Designing a minibinder against an IDEAL domain-containing protein from Mesobacillus

Target sequence: MFRHFIASNSFEHKIECFCADRHHAGQVTIQIGDIIELTNERKFIEEQGWYFLICMSDGRHFYLALEDLENYYVSGYLFSLVDLELKVNYCKYKINVALDTGDEATFMEFTCKLMKSRQLKEEIEKHLEHIEA

Starting binder sequence: SFREFEKLKGSLEGILAKLMMQDDDDDNSEVVKEIIEIAKKLKEQTDDPEEIEKLEQGIDHLENPPHVPKEVLARIITLLMFIIAGIEMDKN

Every complex described here is a computer model, and every binding outcome is a prediction drawn from it rather than a measurement.

1. What does Asp24Lys do in a binder loop? Prediction: binding is essentially unchanged, and the starting design stays. Asp24 rests against target Tyr93, whereas lysine finds no lasting partner, suggesting that this contact contributes little here.

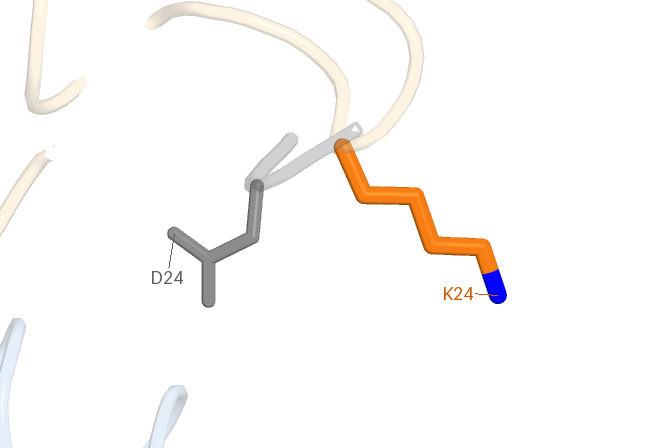
Asp24Lys, with the old binder overlaid on the new pose and no target residue near enough to draw; close-ups show old side chains in gray, new ones in orange and target residues in blue. These views use one predicted model apiece and draw its polar contacts as dashes; some don't hold up in repeat predictions, and the text doesn't count them.

2. How does Phe82Thr/Met89Gln fare in the binder's fourth helix? Prediction: binding is far weaker, and the candidate is dropped. Phe82 lies against target Phe5, Leu69, Glu70 and Tyr73. Met89 meets target Arg42, Trp50 and Phe52, and its backbone hydrogen-bonds to Trp50. The candidate has no reliable docked structure. Making both side chains more polar probably sacrifices hydrophobic burial, though their effects cannot be separated.

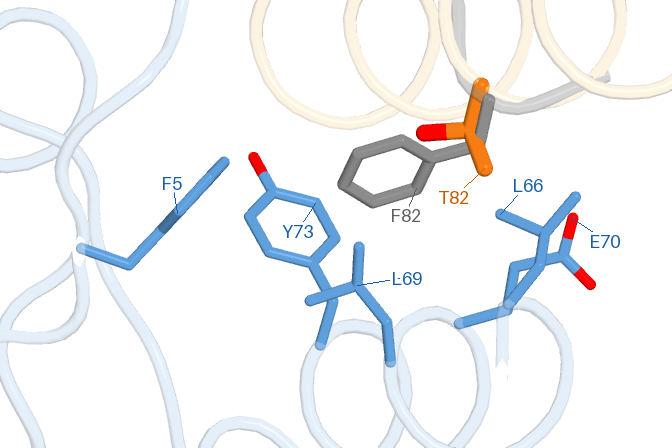
Phe82Thr, overlaid on the earlier pose, with target Phe5, Leu69 and Tyr73.

3. What follows from Asp25Gly/Ala74Val/Arg75Ile/Phe82Ala? Prediction: the set is expected to reduce affinity greatly and is discarded. No dependable pose emerges. Binder Asp25 and Ala74 only graze the target, but Arg75 forms a salt bridge with target Asp83, hydrogen-bonds to the backbone of Tyr73 and Leu78, and leans on Tyr73 and Phe79. Isoleucine cannot supply those polar bonds, and alanine removes the binder's Phe82 ring. Either loss could matter.

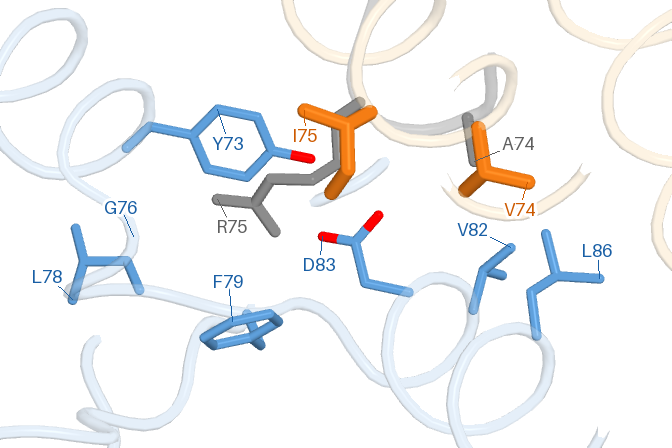
Arg75Ile and Ala74Val, overlaid on the earlier pose, with target Tyr73, Leu78, Phe79 and Asp83.

4. What happens with Phe82Leu alone? Prediction: it plainly weakens binding, so phenylalanine stays. Leucine keeps target Leu69 and Glu70 and reaches Leu66, but loses aromatic Phe5 and Tyr73. Binder Glu50 also comes near the similarly charged target Glu67. Either the lost ring contacts or the repulsion may contribute.

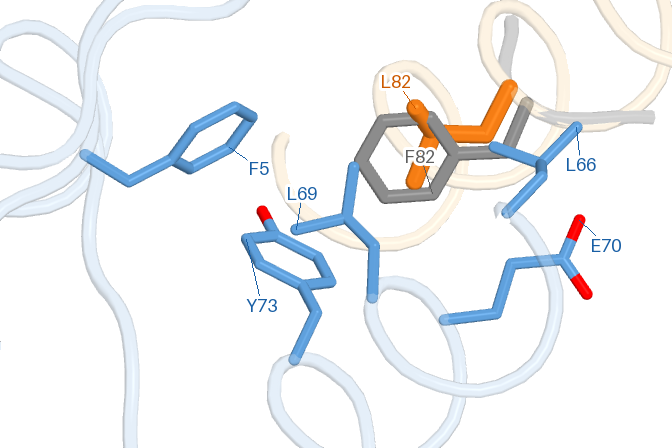
Phe82Leu with target Phe5, Leu66, Leu69 and Tyr73.

5. What is the effect of Asp25Leu/Arg75Phe/Thr78Leu/Asp90Tyr? Prediction: the complex is severely destabilized, and none is kept. The candidate cannot be placed with confidence. It gives up the polar bonds of binder Arg75 and the hydrogen bond from Thr78, which sits against target Phe5 and Tyr73, to that tyrosine. These losses seem likelier causes than replacing the peripheral binder Asp25 and Asp90.

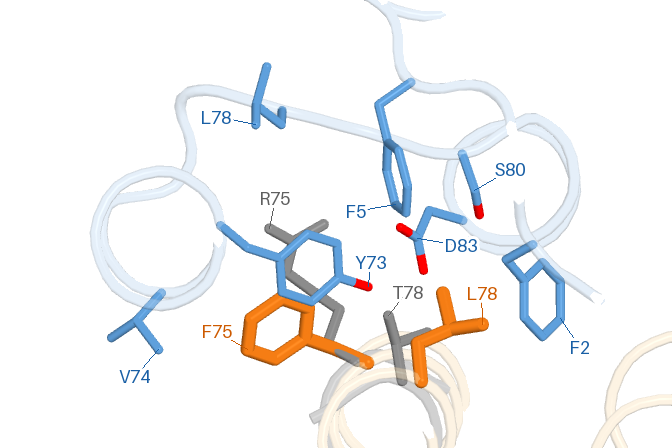
Arg75Phe and Thr78Leu, overlaid on the earlier pose, with target Phe5, Tyr73 and Asp83.

6. Where does Phe82Arg lead? Prediction: this single replacement is expected to reduce affinity sharply and is rejected. No convincing complex forms. Although target Glu70 offers an opposite charge nearby, placing arginine among target Phe5, Leu69 and Tyr73 probably costs more than a salt bridge could repay.

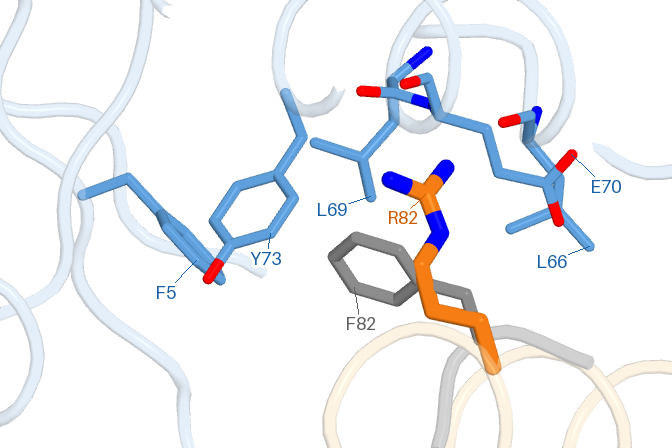
Phe82Arg, overlaid on the earlier pose, with target Phe5, Leu69, Glu70 and Tyr73.

7. How does Leu19Ile/Leu79Phe, in the first and fourth helices, compare? Prediction: affinity is about the same, and the starting design remains. Binder position 19 loses a marginal touch on target Leu86, while position 79 keeps target Val74 but loses Tyr73. Binder Lys54 gains a hydrogen bond to target Asn71 and binder Lys70 meets target Leu86, but binder Glu50 nears negatively charged target Glu67. Gains and losses may cancel.

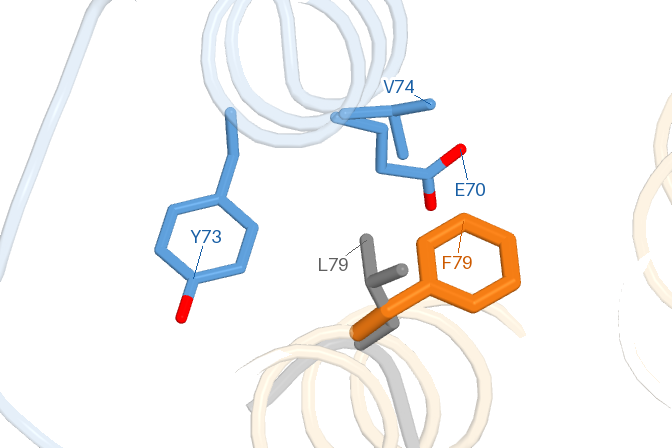
Leu79Phe with target Glu70, Tyr73 and Val74.

8. What does Glu71Met do in the fourth helix? Prediction: it strengthens binding and gives the best design so far. Glutamate lies against target Leu86 and Lys87; methionine keeps both and adds Tyr90. A flexible, uncharged side chain plausibly suits this surface of leucine, aromatic ring and lysine's hydrocarbon stem better than a carboxylate does.

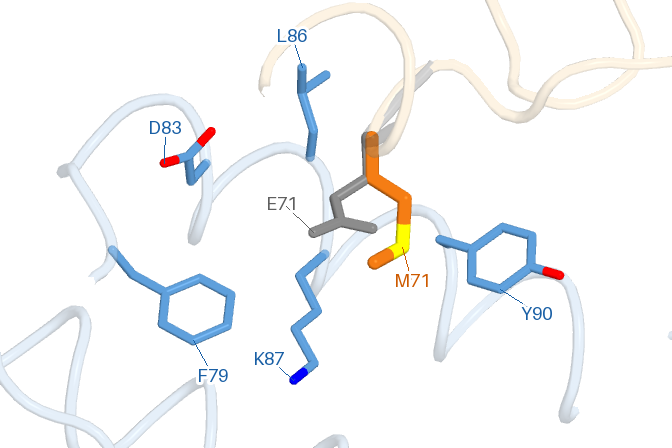
Glu71Met with target Leu86, Lys87 and Tyr90.

9. What comes of adding Lys70Asn/Asn92Ser? Prediction: binding is stronger, and both join Met71 in the best design so far. Binder position 70 skims target Leu86 before and after, and the terminal Ser92 now brushes target Trp50. Elsewhere, binder Asp24 gains contact with target Tyr90. These small shifts do not clearly explain the gain.

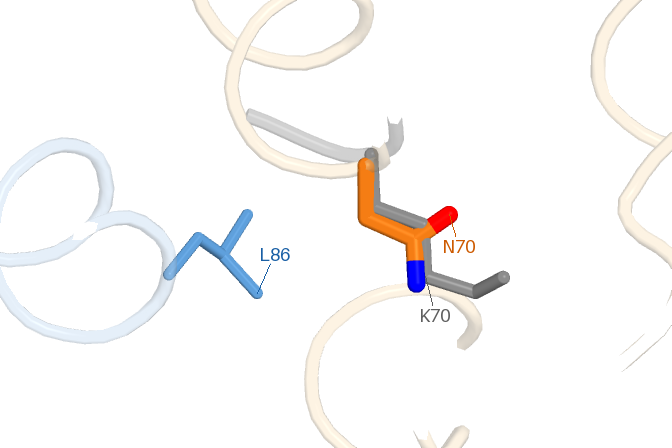
Lys70Asn with target Leu86.

10. How does Leu16Thr/Asp24Lys/Ala74Leu/Ile83Glu perform? Prediction: the complex is greatly destabilized, so the set is abandoned. Binder Thr16 adds target Met1 and Val82 to its Phe2 contact, and Leu74 presses against target Val82, Asp83 and Leu86. However, binder Lys24 loses target Asn89, Tyr90 and Tyr93, binder Glu83 approaches negatively charged target Glu70, and binder Arg75 loses its bond to the target's Leu78 backbone. Repulsion or crowding may outweigh the added contacts, but no replacement is isolated.

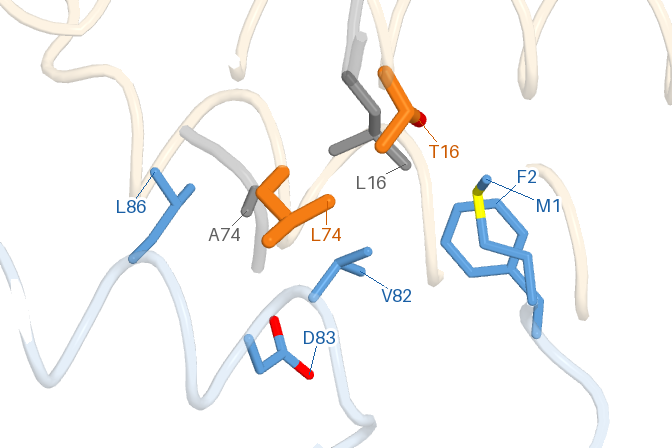
Ala74Leu and Leu16Thr with target Met1, Phe2, Val82, Asp83 and Leu86.

11. What about Asp24Val/Arg75Val/Thr78Val/Ser92Val? Prediction: binding is much weaker, and the valines are not retained. Binder Val75 touches only target Tyr73, without arginine's salt bridge or hydrogen bonds. Val78 adds target Phe2 but cannot hydrogen-bond to Tyr73. Val24 keeps its neighbors but loses a bond to the target's Tyr90 backbone, and Val92 leaves target Trp50. Nonpolar contact apparently fails to compensate for the missing polar bonds.

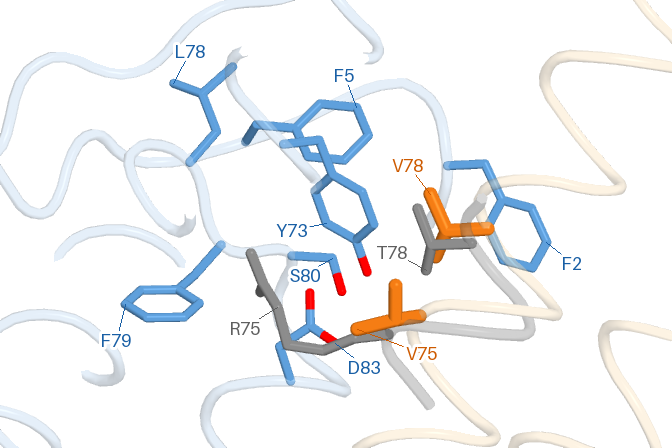
Arg75Val and Thr78Val with target Phe2, Tyr73, Leu78 and Asp83.

12. What does Met81Gln change in the fourth helix? Prediction: affinity holds roughly steady, and methionine stays. Glutamine settles against target Met1, which methionine only grazes, and binder Phe82 also reaches Met1. Extra contact with this end of the target seems to be worth little.

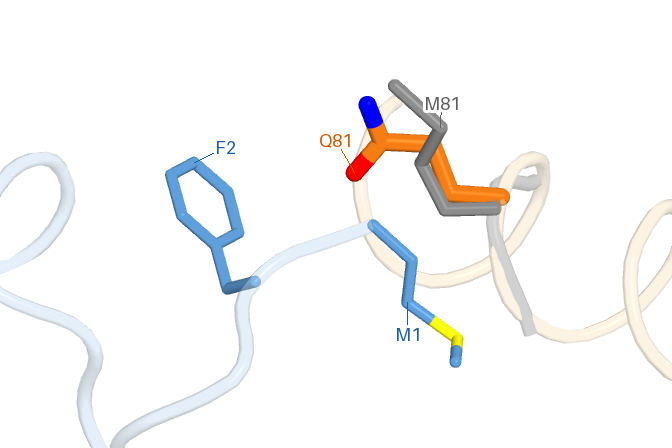
Met81Gln with target Met1 and Phe2.

13. How does Ile35Leu/Gln45Glu/Glu50Asn/Ala74Gly fare? Prediction: the set is expected to enhance affinity and becomes the best design so far. Binder positions 35 and 45, in the second helix, stay off the target, and position 74 remains marginal. In the third helix, Asn50 hydrogen-bonds to target Glu67, where glutamate faced a matching charge. Binder Lys54 gains contact with target Glu70 and bonds to Asn71, while binder Leu79 loses target Tyr73. Relieved repulsion is a plausible explanation, though Glu50Asn is not tested alone.

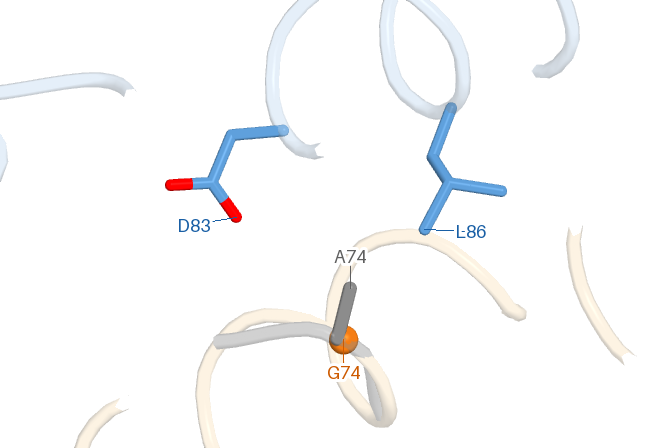
Ala74Gly with target Asp83 and Leu86.

14. What does Phe82Leu do in this background? Prediction: binding is about unchanged, and phenylalanine is retained. Leucine keeps target Leu69 and Glu70 but loses Met1, Phe5 and Tyr73. The same replacement is predicted to weaken the starting design, so its cost seems to depend on context. Perhaps the rest of the interface now compensates.

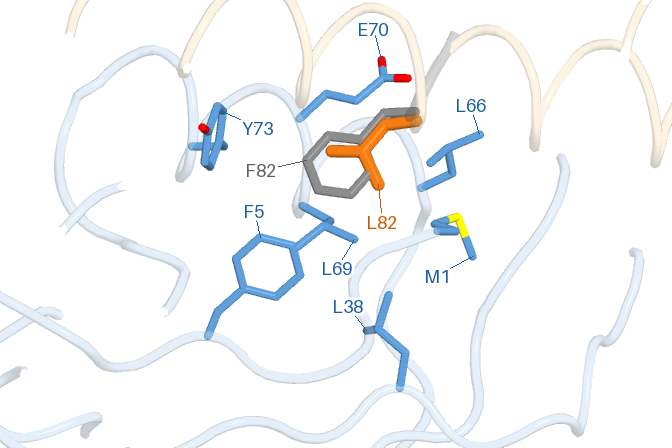
Phe82Leu with target Met1, Phe5, Leu69 and Tyr73.

15. What results from Met71Tyr/Met81Phe? Prediction: the complex is about as stable, and both methionines stay. Binder Tyr71 covers the same target Leu86, Lys87 and Tyr90, while Phe81 still only skims target Met1. The rings find no new partners, which may explain the similar outcome.

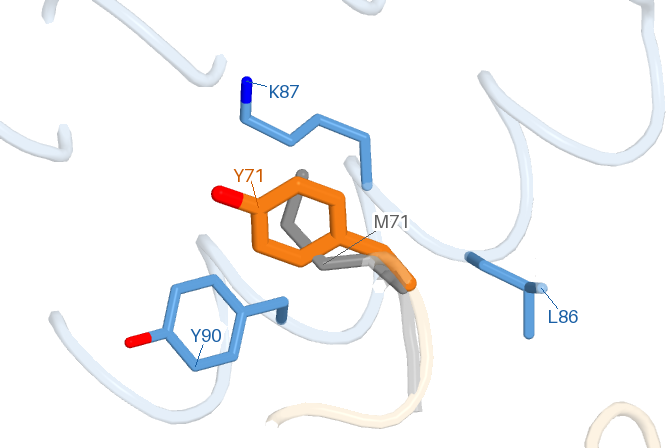
Met71Tyr with target Leu86, Lys87 and Tyr90.

16. How does Phe82Tyr compare? Prediction: affinity changes little, and the replacement is not adopted. Tyrosine keeps target Met1, Phe5 and Leu69, trades Glu70 and Tyr73 for Leu38 and Leu66, and hydrogen-bonds to the Phe2 backbone. Binder Thr78 loses target Phe5. The site appears to accept either ring, with no net reward for the new bond.

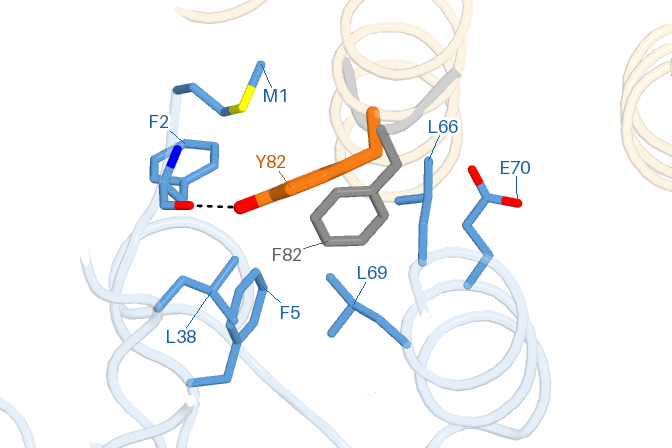
Phe82Tyr with target Phe2, Phe5, Leu38 and Leu66.

The best design overall is candidate 13, carrying Ile35Leu/Gln45Glu/Glu50Asn/Lys70Asn/Glu71Met/Ala74Gly/Asn92Ser. Its modelled interface is confident, and its predicted binding is far stronger than that of the starting design.

Final binder sequence: SFREFEKLKGSLEGILAKLMMQDDDDDNSEVVKELIEIAKKLKEETDDPNEIEKLEQGIDHLENPPHVPNMVLGRIITLLMFIIAGIEMDKS

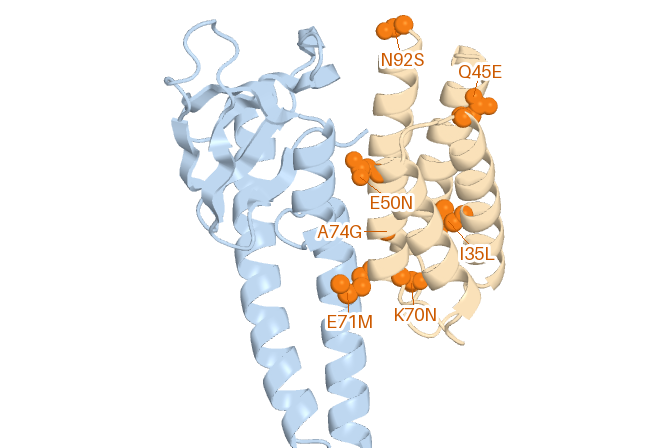
The final complex, with the target in pale blue, the binder in pale orange and side chains that differ from the start as orange spheres.

What does this target want from a binder? The predictions favor an interface centered on the binder's fourth helix. Position 82 suits a large hydrophobic side chain against target Phe5 and Leu69: phenylalanine or tyrosine, with leucine tolerated only in the later background. Position 71 favors methionine over glutamate against target Leu86, Lys87 and Tyr90, and tyrosine appears acceptable. Binder Arg75, paired with target Asp83 and nearby backbone, Thr78, bonded to target Tyr73, and Met89, against target Trp50 and Phe52, look worth preserving, although each is replaced only alongside other changes.

Beyond that helix, binder Leu16 and Met20 cover target Phe2, Val82 and Leu86. Near acidic target Glu67 and Glu70, the models favor a neutral hydrogen-bonding residue at binder position 50 and retain lysine at 54. They argue against arginine at 82, against trading the polar bonds of 75 and 78 for hydrophobic contact and, more tentatively, against adding negative charge near those target glutamates.